# Substitutions in a minibinder against an Actinomycetes DUF35 protein

The starting design is a 69-residue helical minibinder, and its target is a DUF35 domain-containing protein from Actinomycetes.

Target sequence: MPRPADALPADFADIHPDAWTEPFWLATREHRLTIPKCTNCDTFRFPPGPFCHVCRRQEVEQVEISGVGTVYTYTVVRHAVVPALAGSVPYVIAVLEFDDAPGVRMIANIVESDVDAVRVGSRVQLAWDDIDDEVTVPRFRPAAG

Starting design: GDYFYYFFKFFAPNAFELAAALYYLYEYGEPIDIDEDNFEEIYEDLREYFDELGDEDDFYYILYYLLFR

Folding the sequences together gives this model.
Amino acid sequence: MPRPADALPADFADIHPDAWTEPFWLATREHRLTIPKCTNCDTFRFPPGPFCHVCRRQEVEQVEISGVGTVYTYTVVRHAVVPALAGSVPYVIAVLEFDDAPGVRMIANIVESDVDAVRVGSRVQLAWDDIDDEVTVPRFRPAAG
Amino acid sequence: GDYFYYFFKFFAPNAFELAAALYYLYEYGEPIDIDEDNFEEIYEDLREYFDELGDEDDFYYILYYLLFR
């Protein structure tokens, strides 16, 4: 599949997983979005990390979510901070909340949209960005509600 | 513990802009549109307001603070 044409350049997808983030990245290679949920108190946490912020226990279950969500806030980036982004501006970076993972906020690039159409409250859905055989990044595109 | 810092750095190469969107949403009720005319002013406002954090990665820490406020 072609990458979303307006996705951030592949050069910015240089991931370095650790023990806590590796399950997330492995799932994305299968086009599955997973969020860790504490097995003791059922609190979702993101980014993945060693301790539940509610009960301080470590054990998690990886829960696949739909990726349907809502823009909590966003920015339209109009100025390339490095030359590699000069062809990408304007682009949207958003903070998203998800129907299936209460309390989670995820930072993501909004793609396949007029940048001026994104609003607080806009509905979004997954738009997988297959960078190469090893790296897939979740991006998000407008959804019908 | 730098897990949060490194993870967000990957997803948000422009942490300053997103931190500004959160800050202005909280202070003024809507995110701000950053352009060439206002970039430096917004940058200095956030730096001065959050200067107490005090290192080169301040915007990632500001982003974390605002995100979970």

Binder helix 1 lays phenylalanines around target Trp25 and Pro47, helix 2 follows the target strand from Tyr72 to Val77, and helix 4 reaches target Arg105 and Ile107. All structures and binding effects here are computed rather than measured. Each mutant is made from the running best and compared with it.

## A21R

Problem: Binder Ala21, in helix 2, grazes target Thr73, Tyr74 and Thr75. Would A21R help or hurt the interaction?

Solution: Hurt, by prediction. No reliable pose emerges, probably because arginine is too long to fit against the strand.

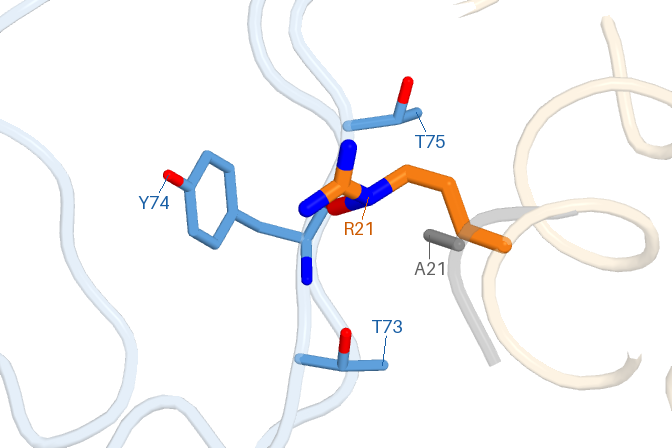
A21R beside target Thr73, Tyr74 and Thr75, with the old side chain gray, the new one orange and target residues blue. Here and below, any dashes link polar atoms that lie close in one sampled model; the text follows the consensus of the predictions, so the two can differ.

## F10Y

Problem: Binder Phe10, in helix 1, contacts target Ala13, Asp14, Ile15, Trp25 and Val137. Does F10Y enhance binding?

Solution: No, predicted binding is essentially unaltered. Tyrosine hydrogen-bonds to the target's His16 backbone, but lost packing may offset that gain.

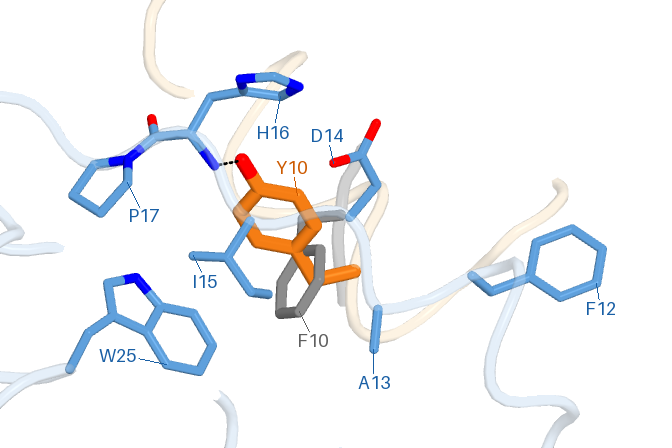
F10Y near target Asp14, Ile15, His16 and Trp25.

## N14I, I34Q, L67E

Problem: In binder loops, Asn14 hydrogen-bonds to target Tyr91 and Ile34 brushes target Val76 and Arg78. Binder Leu67, in helix 4, meets target Val95 and Arg105. Do N14I, I34Q and L67E raise, lower or preserve binding?

Solution: They lower predicted binding, leaving the pose uncertain. Removing a hydrogen-bonding amide and putting charge beside a valine are both plausible causes.

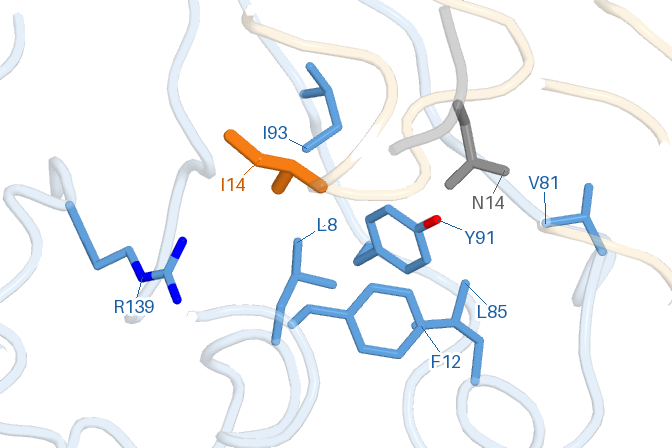
N14I, overlaid on the earlier pose, near target Leu85, Tyr91 and Ile93.

## F10M, A12P, A21Y

Problem: Binder Phe10 lies against target Ile15 and Trp25, Ala12 against target Ile107, and Ala21 near target Thr73. Do F10M, A12P and A21Y damage the interface?

Solution: Yes, predicted binding suffers greatly, and no dependable pose remains. Proline may distort helix 1 and tyrosine may crowd the strand, though neither is tested alone.

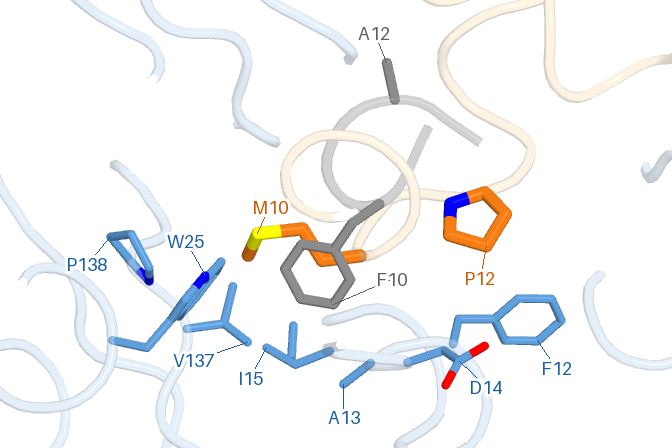
F10M and A12P near target Phe12, Ile15, Trp25 and Val137.

## L25K

Problem: Binder Leu25, in helix 2, only skims target Tyr72 and Thr73. Should L25K leave binding intact or change it?

Solution: Change it, for the better, in the model. Lysine rests against both residues and target Val120, while binder Ala21 gains a backbone hydrogen bond to target Thr73. Lysine's long chain likely supplies packing while its charge stays solvated. This becomes the running best.

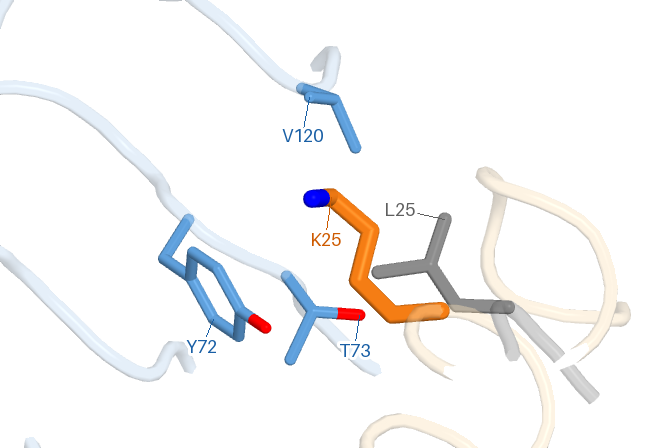
L25K with target Tyr72, Thr73 and Val120.

## F7Q, F8P, D33N

Problem: Binder Phe7 nestles among target Trp25, Phe46 and Pro47, Phe8 meets target Ile107, and loop residue Asp33 forms a salt bridge with target Arg78. Would F7Q, F8P and D33N help or hurt?

Solution: Neither, the prediction suggests. All three positions lose most or all contact, but the pose shifts and binder Tyr6 reaches target Trp25 and Phe46, perhaps compensating.

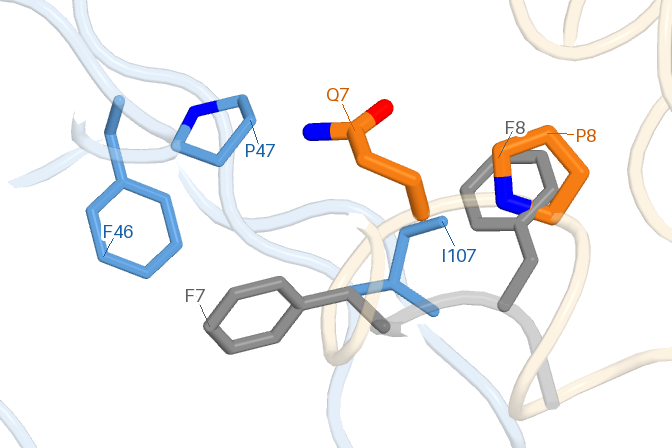
F7Q and F8P near target Phe46, Pro47 and Ile107, with the old binder overlaid on the new pose.

## Y3V, F10M, P31V

Problem: Binder Tyr3 hydrogen-bonds to target Trp20, Phe10 contacts target Phe12, Ala13, Ile15 and Trp25, and loop residue Pro31 touches target Tyr74 and Val120. Do Y3V, F10M and P31V enhance binding?

Solution: No, predicted binding is greatly diminished. Val3 meets only target Thr21, Met10 keeps Ile15 and Trp25, and Val31 loses Val120. Binder Ala21's hydrogen bond also disappears, so several losses may add up.

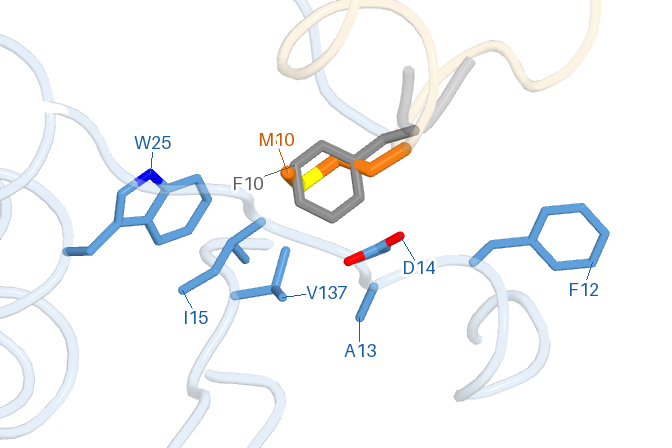
F10M near target Phe12, Ile15 and Trp25.

## Y6E, F8Y, F11L

Problem: In binder helix 1, Tyr6 touches target His16, Phe8 touches target Ile107, and Phe11 spans target Leu8, Ile93 and Ile107 through Asn109. Do Y6E, F8Y and F11L raise, lower or preserve binding?

Solution: They preserve predicted binding. Glu6 loses steady contact, while Tyr8 and Leu11 only graze the target, suggesting the original contacts are dispensable.

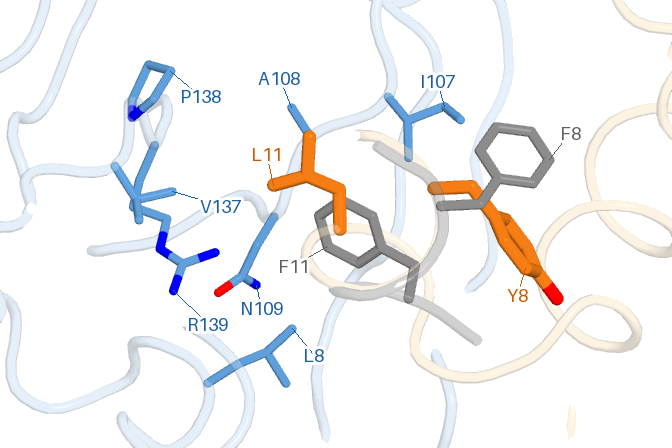
F11L and F8Y near target Leu8, Ile107 and Val137.

## N14R, A21I

Problem: Binder Asn14 hydrogen-bonds to target Tyr91, and Ala21's backbone to target Thr73. Do N14R and A21I damage the interface?

Solution: Yes, binding is predicted to suffer. The pose shifts and both bonds vanish. Arg14 bonds to target Asn109 but approaches the like-charged Arg139. Ile21 adds packing, yet may wedge helix 2 off the strand.

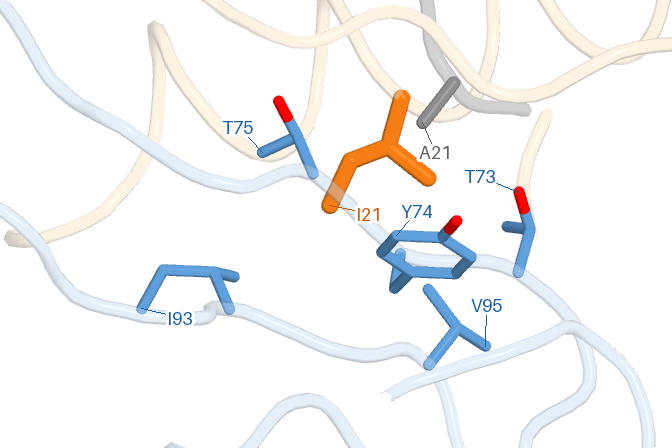
A21I against target Thr73, Tyr74, Thr75 and Ile93.

## F7Y, L18T, Y26W

Problem: Binder Phe7 contacts target Trp25 and Phe46, Leu18 covers target Ile93 and Ile107, and Tyr26 has no steady partner. Should F7Y, L18T and Y26W leave binding intact or change it?

Solution: Leave it intact, as modelled. Tyr7 and Trp26 make no lasting contact, and Thr18 keeps only target Ile107. Binder Asn14 and Glu17 now reach target Ile93, possibly making up the difference.

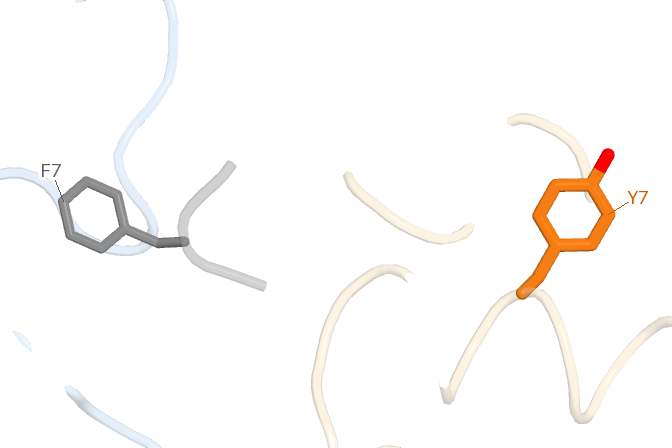
F7Y, with the old binder overlaid on the new pose and no target residue near enough to draw.

## F10E, F11W, E30Q

Problem: Binder Phe10 contacts target Ile15 and Trp25, Phe11 lies over target Ile93 and Ile107, and loop residue Glu30 touches target Val120. Would F10E, F11W and E30Q help or hurt?

Solution: Help, by prediction, giving a new running best. Trp11 keeps the same partners, Glu10 makes only light contact, and Gln30 has none that lasts. Binder Asn14 gains target Ile93. The larger ring may fill its site better, but no substitution is isolated.

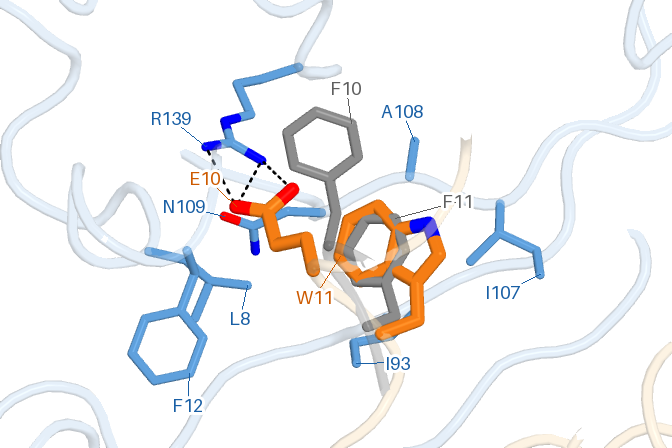
F11W and F10E near target Leu8, Ile93, Ile107 and Arg139.

## P31V, L66Y, L67E

Problem: Binder Pro31 touches target Tyr74 and Val120, Leu66 brushes target Arg105, and Leu67 contacts target Val95, Arg105 and Ile107. Do P31V, L66Y and L67E enhance binding?

Solution: No, predicted binding is diminished. Val31 loses target Val120, Tyr66 finds no steady partner, and Glu67 loses Val95 and a backbone hydrogen bond to Arg105. Despite that arginine, the site seems to prefer a nonpolar side chain.

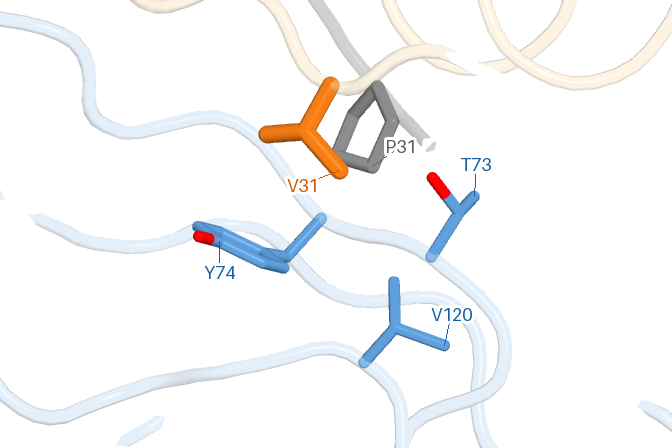
P31V near target Thr73, Tyr74 and Val120.

## W11Y, P13D

Problem: Binder Trp11 spans target Leu8, Ile93 and Ile107 through Asn109, and loop residue Pro13 touches target Phe12. Do W11Y and P13D raise, lower or preserve binding?

Solution: They raise predicted binding, and this mutant becomes the running best. Tyr11 keeps only target Ile107, and Asp13 skims Phe12 and Val82. Binder Lys9 gains target Asp14, and binder Asn14 settles against Tyr91, but the contacts do not clearly explain the improvement.

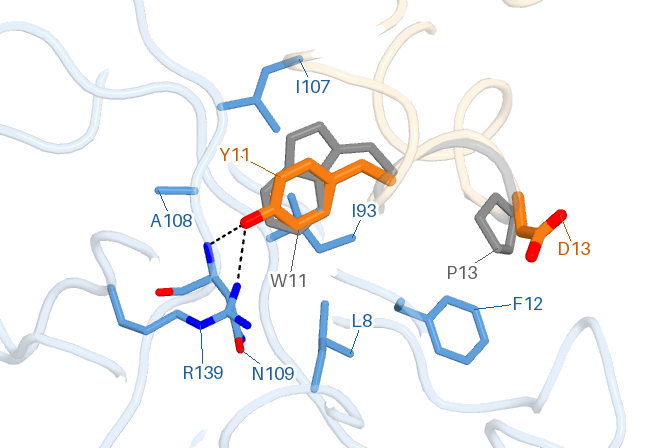
W11Y and P13D near target Leu8, Phe12 and Ile107.

## K9H, N14L, L18W

Problem: Binder Lys9 touches target Asp14, binder Asn14 hydrogen-bonds to target Tyr91, and Leu18 covers target Ile93 and Ile107. Do K9H, N14L and L18W damage the interface?

Solution: Yes, modelled binding suffers. His9 and Trp18 add hydrogen bonds to the target's backbone, but Leu14 cannot bond to Tyr91. That loss, or tryptophan's bulk, may outweigh the gains.

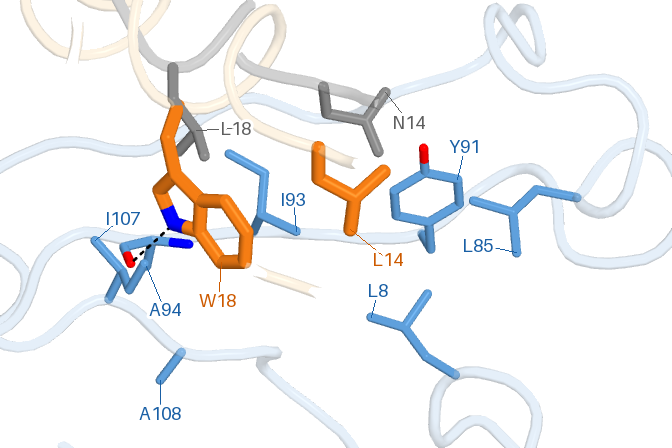
N14L and L18W near target Tyr91, Ile93, Ala94 and Ile107.

## E17Q, R69A

Problem: Binder Glu17, in helix 2, rests on target Val77, and terminal Arg69 grazes target Arg105. Should E17Q and R69A leave binding intact or change it?

Solution: Change it, much for the worse, by prediction. Gln17 hydrogen-bonds to target Thr75 and the Val76 backbone, while Ala69 has no steady contact. The pose shifts, costing packing at target Pro47, Tyr74 and Tyr91, which may explain the drop.

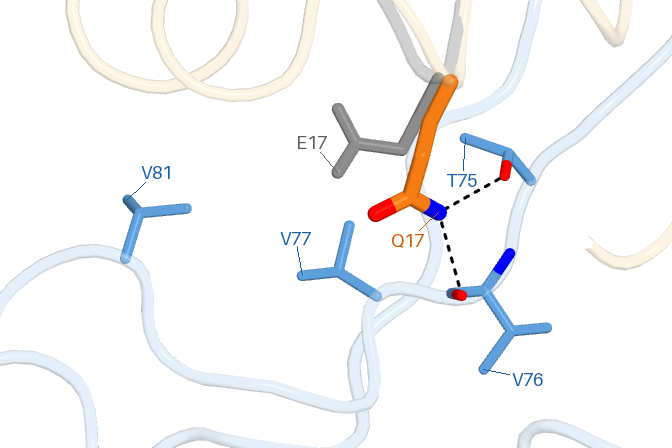
E17Q beside target Thr75, Val76 and Val77.

## A21G

Problem: Binder Ala21 fits against target Tyr74 and Thr75, its backbone bonded to Thr73. Would A21G help or hurt?

Solution: Hurt, in the model. Glycine adds a backbone hydrogen bond to target Thr75 but loses the methyl group's packing and may loosen the helix. With the larger replacements also in poorer mutants, alanine appears to be the best fit.

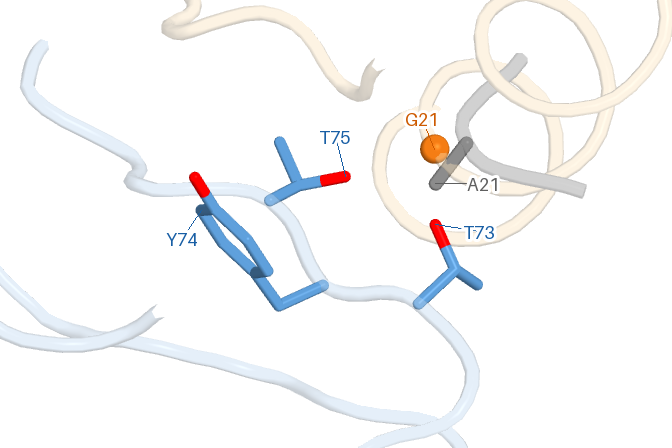
A21G beside target Thr73, Tyr74 and Thr75.

## The final design

The overall best comes from the W11Y, P13D mutant and differs from the start by F10E, F11Y, P13D, L25K and E30Q. Its predicted binding is far better, and its interface is confidently modelled.

Final sequence: GDYFYYFFKEYADNAFELAAALYYKYEYGQPIDIDEDNFEEIYEDLREYFDELGDEDDFYYILYYLLFR

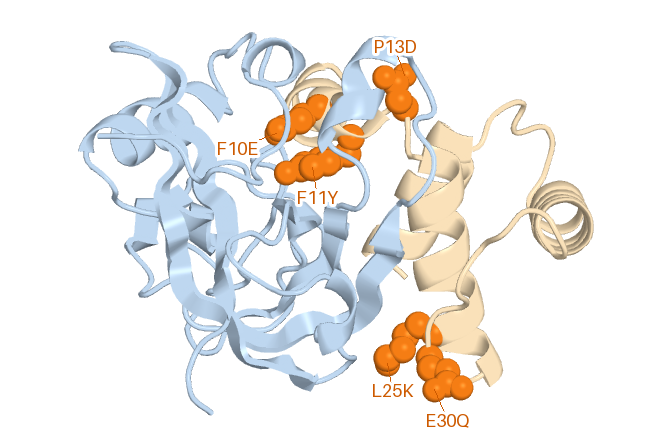
The final complex, with the target pale blue, the binder pale orange and side chains that differ from the start as orange spheres.

## What this target wants

The predictions favor a binder whose helix 2 lies close along the target strand, with alanine at 21 beside target Tyr74 and Thr75, and lysine at 25 across target Tyr72 and Thr73. Both have support from single substitutions.

Evidence from combined substitutions favors keeping binder Asn14 bonded to target Tyr91, Glu17 on target Val77, Pro31 between target Tyr74 and Val120, and Leu67 against target Val95. Binder Leu18 and Leu63 supply nonpolar cover for target Ile107.

Helix 1 appears more tolerant. Its Phe7 makes broad contact yet can be replaced, Tyr11 rests on target Ile107, and Glu10 ends up in a salt bridge with target Arg139.

The predictions argue against bulk or glycine at binder position 21 and, less firmly, against losing the amide at 14, placing an acid at 67, or accepting new hydrogen bonds at the expense of snug packing.